# Designing a minibinder for an SCP2 domain-containing protein from Actinomadura

Target sequence: MSAAVSDAHHLTGDLLDRAIVLLEADPQRDRWRSARIGLSETPGPDLLLVVDRGTVRRAGDGQDGADLKQIRIVGTADEWKPILAGLHGGLHRAWRYHLLRFEGDSVALLDLWKTIWRLGDALADAYRRN

Starting binder sequence: QKRKERQKAIIKALEDILKKAKAKKDENEDMDFEELEEMFEEVKKAPKDPKLFRKAVAKLFLKLIVYMSDEDYKQLMEAWEALKEAEEAAAQ

Predicted starting complex, target first:
């Protein structure tokens, strides 16, 4: 099933852009709580996402969304790949079972659970579609 | 008051989850039940301070999160959201 483990990045800017299209199309996006979310596939730079009152976009710069609650989701390529492939039940289970490292205030993480859940689904949907 | 009802629902859910985890104590001897009980006491003492209550719940939730069934996890997350909605409505 899964391809051989490699150093190639699975969590790419193109993938995130495609996931954003799916998130913007979601009829419940106005109910998601606002946040600035870092997505890190180590080694490499973070991809930055801003969710703000139903708007979803890549961060424009380091100050974009800086006053929002901030979290960061961190893993290696080996850790991200099965999550993106739809295994393990998505990002909320990755958080629950420590399959990826979630950084941020504990209350903020709980407040953002729907946002995290939908983001994980959108990433997996985008990944599956190529 | 809706906030107090939502807090009681969360306390009850955490109590049930902790009770289930304790029933498996012999199988899970590595769990620090003394620490978990102390954290639960902090949750029960906190309801009059909404910020302190949320912090106490979050700490305990994260310690219990890997031991919950999928149903208990979803149920607690919905209770958390209901509490947050009640707090937001009260602030208007």
């Amino acid at each position: 099933m899964s391809a051989a483990v490699s150093d190639a990045h699975h969590l790419t800017g193109d993938l995130l852009d495609r996931a954003i299209v799916l998130l913007e199309a979601d009829p419940q996006r106005d109910r998601w709580r606002s946040a600035r979310i870092g997505l890190s596939e180590t080694p490499g730079p973070d991809l930055l996402l801003v969710v703000d009152r139903g708007t979803v976009r890549r961060a424009g710069d380091g100050q974009d969304g800086a006053d929002l609650k901030q979290i960061r989701i961190v893993g290696t390529a080996d850790e991200w790949k099965p999550i993106l492939a739809g295994l393990h039940g998505g990002l909320h289970r990755a958080w629950r079972y420590h399959l990826l490292r979630f950084e941020g205030d504990s209350v903020a993480l709980l407040d953002l659970w729907k946002t995290i859940w939908r983001l994980g689904d959108a990433l997996a949907d985008a990944y599956r579609r190529n | 008051q809706k906030r107090k009802e939502r807090q009681k629902a969360i306390i009850k859910a955490l109590e049930d989850i902790l009770k289930k985890a304790k029933a498996k104590k012999d199988e899970n001897e590595d769990m620090d039940f003394e620490e978990l009980e102390e954290m639960f006491e902090e949750v029960k003492k906190a309801p009059k301070d909404p910020k302190l209550f949320r912090k106490a719940v979050a700490k305990l939730f994260l310690k219990l999160i890997v031991y919950m069934s999928d149903e208990d996890y979803k149920q607690l997350m919905e209770a958390w959201e209901a509490l947050k909605e009640a707090e937001e409505a009260a602030a208007q």

All structures and changes in binding described here are computed predictions, unconfirmed by measurement.

## 1. Mutant R54E

R54, in the binder's third helix, only grazes the target's V107. R54E is predicted to leave binding essentially unchanged, so the starting design remains the running best. The glutamate rests more fully against V107, but the charge at this peripheral position seems to matter little.

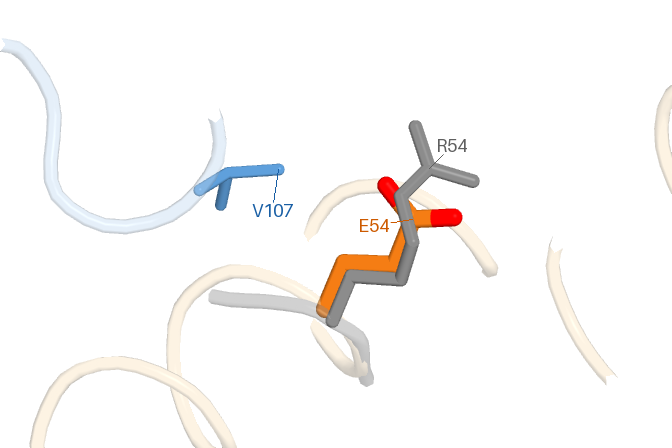
R54E beside the target's V107, with the old side chain gray, the new one orange and target residues blue. Each close-up shows one of several predicted models, with close polar atoms joined by dashes; a bond that most other predictions lack is treated as absent in the text.

## 2. Mutant M77Y

M77, in the binder's fourth helix, lies against the target's L110 and W113. Modeling suggests that with M77Y the binder loses affinity, and the mutation is dropped. Tyrosine meets W113 and K114 but leaves L110, the binder shifts, and its S69 loses a backbone hydrogen bond to the target's R96. A rigid ring may fit poorly where a flexible chain sat.

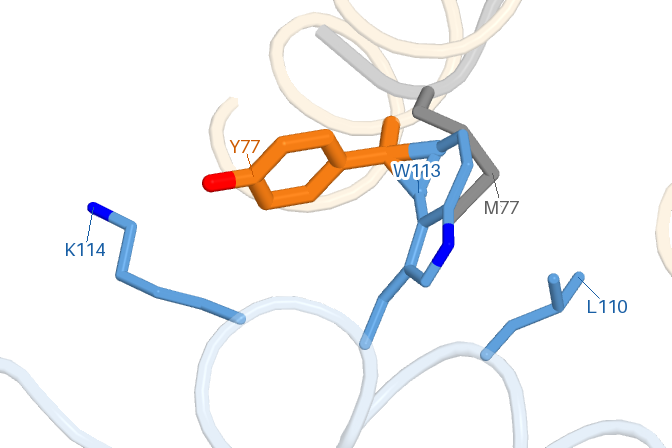
M77Y with the target's L110, W113 and K114.

## 3. Mutant K59D/V66E

In the binder's third helix, K59 has no lasting contact with the target, while V66 touches the target's Y97. Relative to the running best, K59D/V66E probably binds better, according to the prediction, and both mutations are kept.

D59 hydrogen-bonds to the target's S106, and E66 keeps Y97 while adding contact and a hydrogen bond with H98. The binder's K55 now engages the target too, forming a salt bridge with D105, hydrogen-bonding to S106 and leaning on V107. The binder's M77 loses L110. The added polar contacts plausibly explain the gain, though neither mutation can be credited alone.

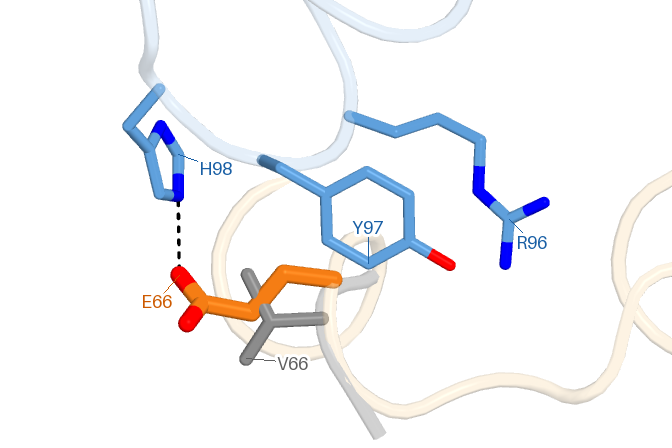
V66E with the target's R96, Y97 and H98.

## 4. Mutant I65Y

The binder's I65, in the third helix, sits against the target's W95 and R96 and makes a backbone hydrogen bond to R96. The aromatic substitution I65Y is predicted to leave binding about as it is, and is not adopted. Tyrosine preserves these contacts and adds hydrogen bonding to W95, but the binder's Y73 loses its hydrogen bond and packing with the target's H92. Gain and loss may cancel.

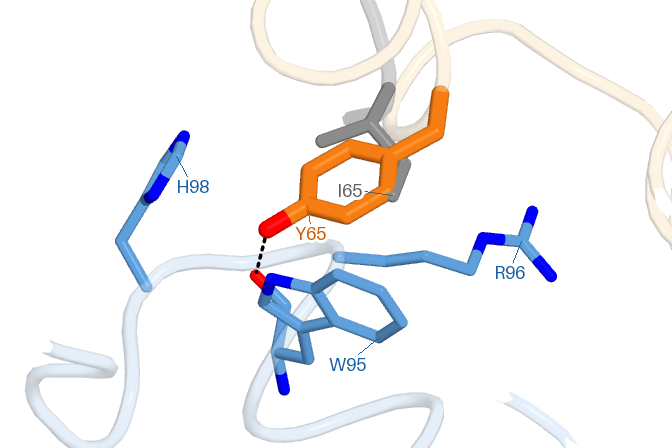
I65Y with the target's W95, R96 and H98.

## 5. Mutant M77L

In the running best, the binder's M77 touches the target's W113. Judged against that design, the M77L variant's predicted hold on the target is firmer, and it becomes the running best. Leucine touches the same tryptophan, so the contacts do not explain the gain. It may be that a compact, less flexible aliphatic chain settles here more easily than methionine, without the bulk of tyrosine.

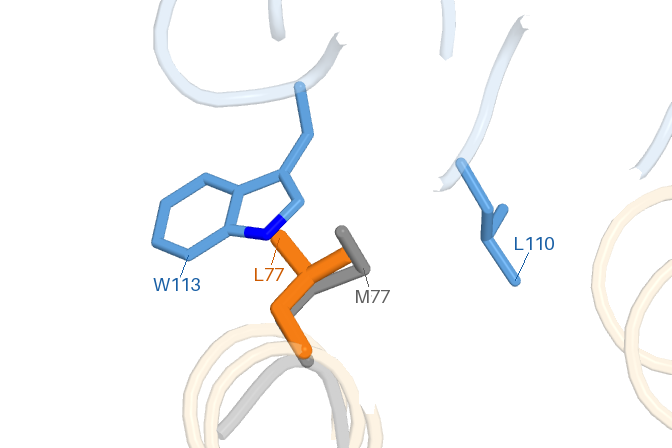
M77L with the target's L110 and W113.

## 6. Mutant R54W

The binder's R54 still only brushes the target's V107. With R54W in place, the target is predicted to be engaged less well than by the running best, so arginine stays. Tryptophan makes no better contact with V107. The binder's Y73 and K74 pick up the target's W117, but neighboring K55 loses D105, S106 and V107. Since glutamate was tolerated, the likely problem is bulk that disturbs K55.

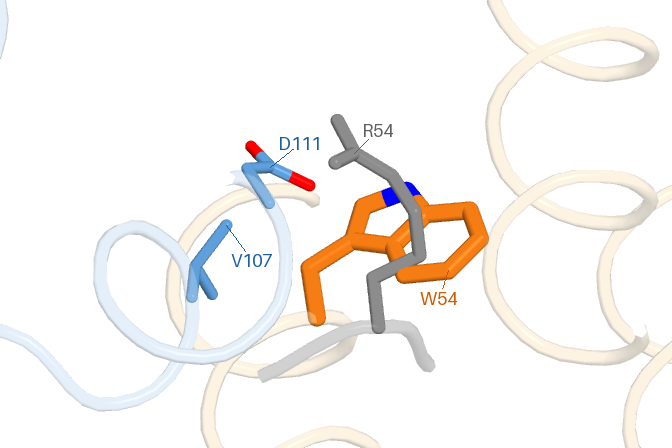
R54W with the target's V107 and D111.

## 7. Mutant A58M/E66K

In the binder's third helix, A58 nestles against the target's S106 and V107, and E66 touches and hydrogen-bonds to the target's H98. A58M/E66K is predicted to weaken binding greatly, and both mutations are discarded.

M58 reaches L110 as well, while K66 trades H98 for Y97. As with R54W, the binder's Y73 and K74 gain the target's W117 and K55 loses its partners. Methionine may wedge the helix away, or lysine may be unwelcome near the target's R96; this mutant cannot separate the two.

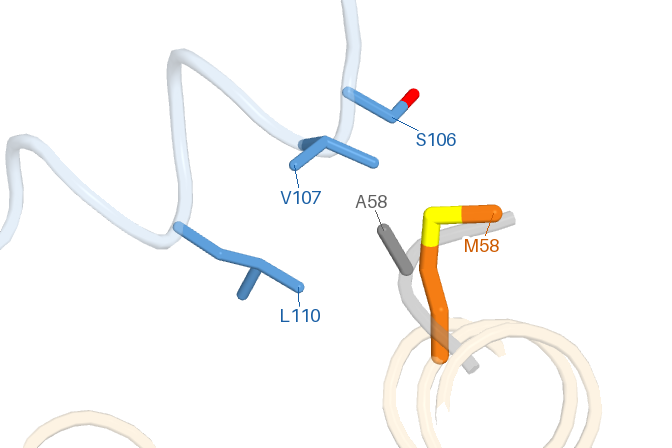
A58M with the target's S106, V107 and L110.

## 8. Mutant D59L

The binder's D59 hydrogen-bonds to the target's S106. Modeling suggests that with D59L the binder roughly retains its affinity, and the running best stands. Leucine only skims S106, and the binder's E66 no longer rests against the target's H98. The aspartate's hydrogen bond therefore appears dispensable.

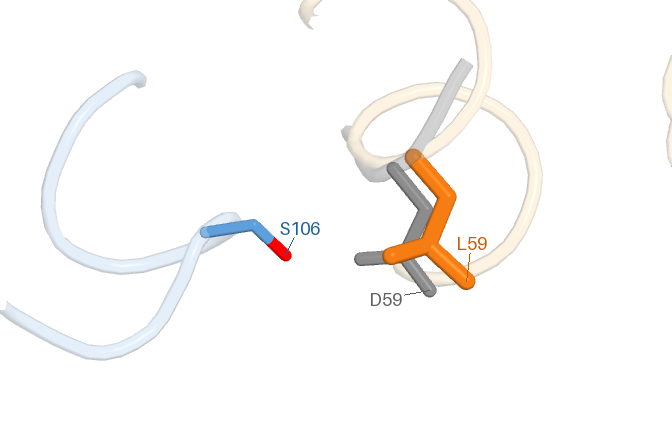
D59L beside the target's S106.

## 9. Mutant E81I

E81, in the binder's fourth helix, forms a salt bridge with the target's R33, hydrogen-bonds to W113 and lies against W113 and K114. Relative to the running best, E81I is expected to bind worse, so glutamate is retained. Isoleucine keeps only the packing with W113. The binder's K84 is no longer close to the like-charged R33, but that relief apparently cannot make up for removing a carboxylate from these basic surroundings.

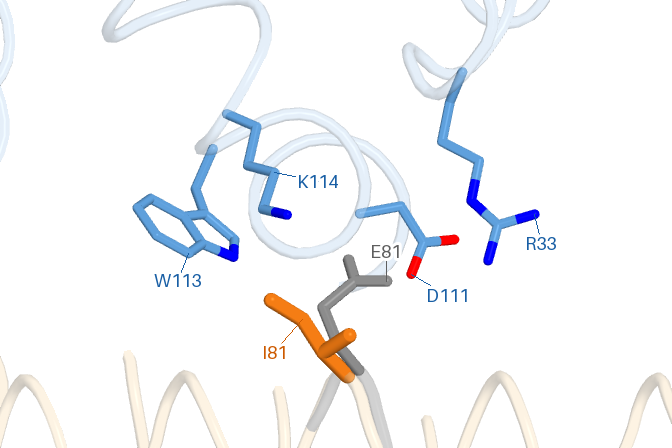
E81I with the target's R33, D111, W113 and K114.

## 10. Mutant E66M

The binder's E66 touches the target's H98 and hydrogen-bonds to it. The uncharged replacement E66M is predicted to leave binding much as it is, and is not carried forward. Methionine gives up the hydrogen bond but lies along both Y97 and H98. Packing against these rings can seemingly stand in for the polar contact.

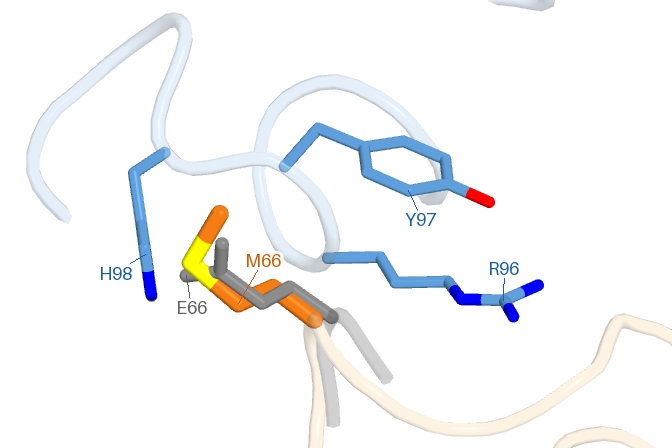
E66M with the target's R96, Y97 and H98.

## 11. Mutant K55A/E66L

The binder's K55, in the third helix, engages the target's D105, S106 and V107, while E66 engages the target's H98. Judged against the running best, the K55A/E66L variant's computed hold is far looser, and neither mutation is kept.

A55 retains only a faint touch on V107, L66 meets Y97 instead of H98, and the binder's E81 loses its hydrogen bond to the target's W113. The tolerance of methionine at 66 casts suspicion on the loss of K55, but leucine is not tested alone and may share the blame.

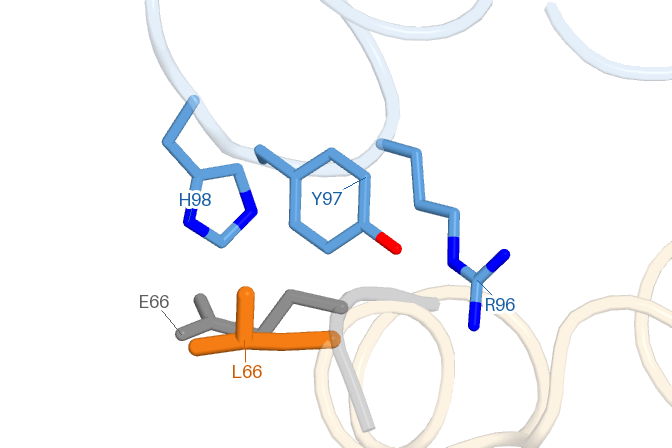
E66L with the target's R96, Y97 and H98.

## 12. Mutant F61L

F61, in the binder's third helix, rests on the target's L110. With F61L in place, the modeled binder engages the target less well than the running best does, so phenylalanine stays. Leucine still reaches L110, but the binder's E81 loses its hydrogen bond to the target's W113. The larger ring may fill the space better and help hold the neighboring helix in position.

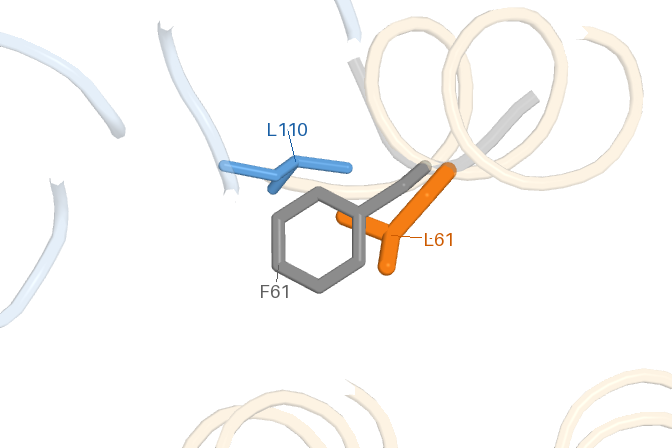
F61L beside the target's L110.

## 13. Mutant I65W

The binder's I65 contacts the target's W95 and R96, with a backbone hydrogen bond to the latter. I65W is predicted to leave binding about the same, and is set aside. Tryptophan keeps these contacts and also hydrogen-bonds to the R96 backbone. The binder's L62 and W80 gain packing with the target's L109 and D111, respectively, while E66 loses its packing with H98. As with tyrosine, there seems to be room for a ring but no net reward.

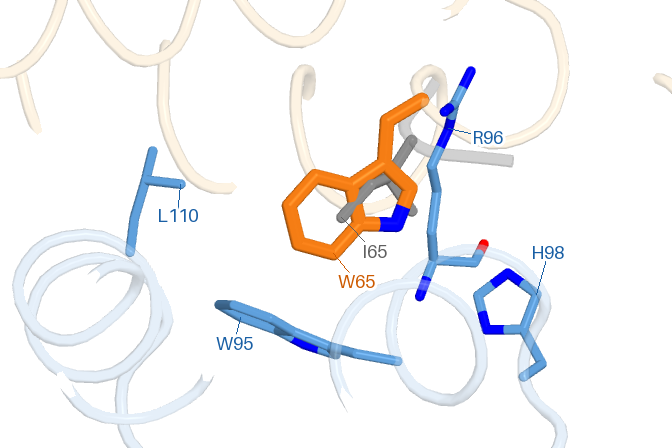
I65W with the target's W95, R96, H98 and L110.

## 14. Mutant K84R

K84, in the binder's fourth helix, forms a salt bridge with the target's D111 and lies against both D111 and the like-charged R33. Modeling suggests that with K84R the binder gains affinity, and this mutant becomes the running best. Arginine keeps the salt bridge and remains near R33, but no longer presses against either residue. No new contact explains the gain, though a guanidinium group may pair with the aspartate in a better geometry.

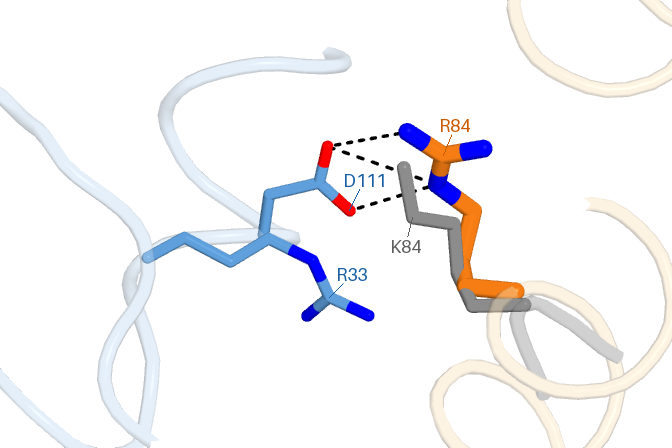
K84R with the target's R33 and D111.

## 15. Mutant K55R/E81K

The binder's K55 contacts the target's D105, S106 and V107, and its E81 contacts the target's R33, W113 and K114. Relative to the running best, K55R/E81K is predicted to bind far worse, and is discarded.

R55 preserves the salt bridge and hydrogen bond, while the binder's R54 takes over the contact with V107. K81 makes no persistent contact at all. Given the result of E81I, placing a positive charge near R33 and K114 is the likelier cause, although a cost from K55R cannot be excluded.

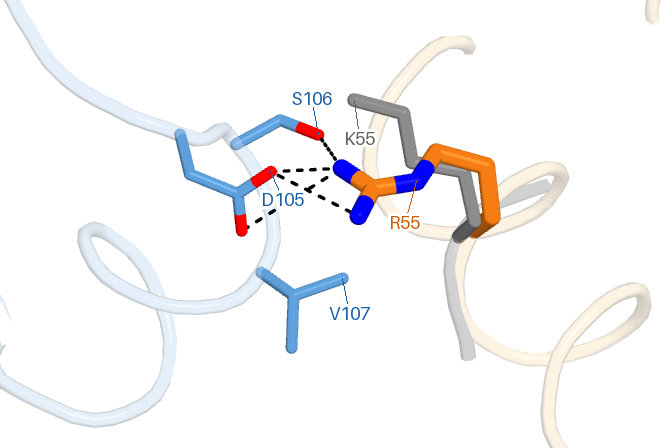
K55R with the target's D105, S106 and V107.

## 16. Mutant A46S

A46, in the binder's second helix, makes no sustained contact with the target. The small polar substitution A46S is predicted to leave binding about as it is, and alanine stays. Serine also lies away from the target, which probably explains the indifference.

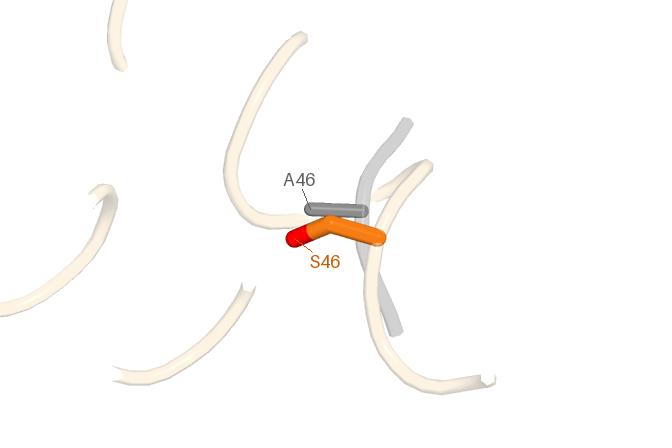
A46S, with no target residue near enough to be drawn.

## 17. Mutant I65W/L77W

The binder's I65 lies against the target's W95 and R96, and its L77 against the target's W113. Judged against the running best, the I65W/L77W variant's predicted hold is looser, and neither mutation is adopted.

W65 keeps the isoleucine's contacts, and W77 spreads across L110, W113 and K114. The binder's R54 gains the target's V107, but E81 loses its hydrogen bond to W113. Because I65W alone was neutral before K84R was added, L77W is the probable cause. Like tyrosine, it may crowd a site better suited to leucine.

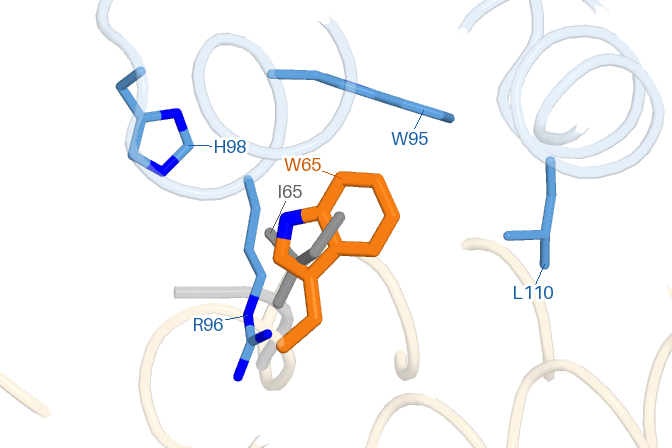
I65W with the target's W95, R96, H98 and L110.

## The final design

The best design overall is that of mutant 14, which carries K59D, V66E, M77L and K84R and is predicted to bind far better than the starting design.

Final binder sequence: QKRKERQKAIIKALEDILKKAKAKKDENEDMDFEELEEMFEEVKKAPKDPKLFRKAVADLFLKLIEYMSDEDYKQLLEAWEALREAEEAAAQ

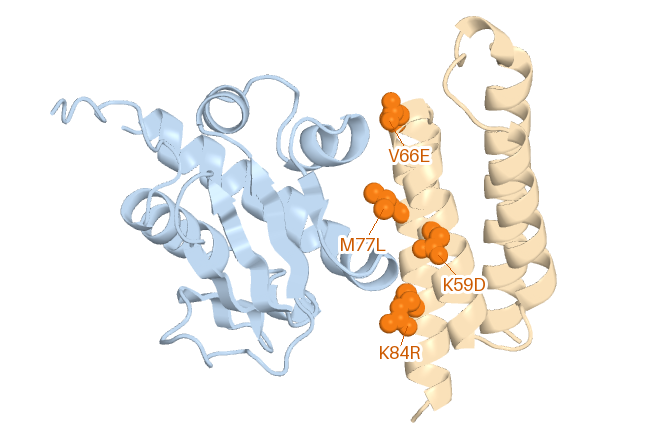
The final complex, with the target pale blue, the binder pale orange and the side chains that differ from the start as orange spheres.

## What this target wants from a binder

The predictions favor a nonpolar center presented by the binder's third and fourth helices. Binder residues A58, F61, L62, I65, L77 and W80 cover the target's W95, S106, V107, L110 and W113. Phenylalanine is preferred to leucine at 61, and leucine to methionine or an aromatic ring at 77. Position 65 accepts rings without benefit. The target's R96 is held by backbone hydrogen bonds from the binder's I65 and M68, a salt bridge from D70 and packing from Y73, though these interactions are not tested by removal.

Around this center, the predictions favor matched charges: an acid at binder position 81 facing the target's R33, which also pairs with the binder's E88; arginine at 84 facing the target's D111; and probably lysine at 55 facing the target's D105. Position 59 accepts aspartate or leucine, and position 66 glutamate or methionine, both of which reach the target's H98.

The changes to avoid are large rings at 54 or 77 and loss of the acid at 81. Enlarging A58, or placing lysine or leucine at 66, is suspect on the evidence of double mutants only. Extra contacts repeatedly bring no predicted gain when established ones, such as those of the binder's K55 and E81, are lost in exchange.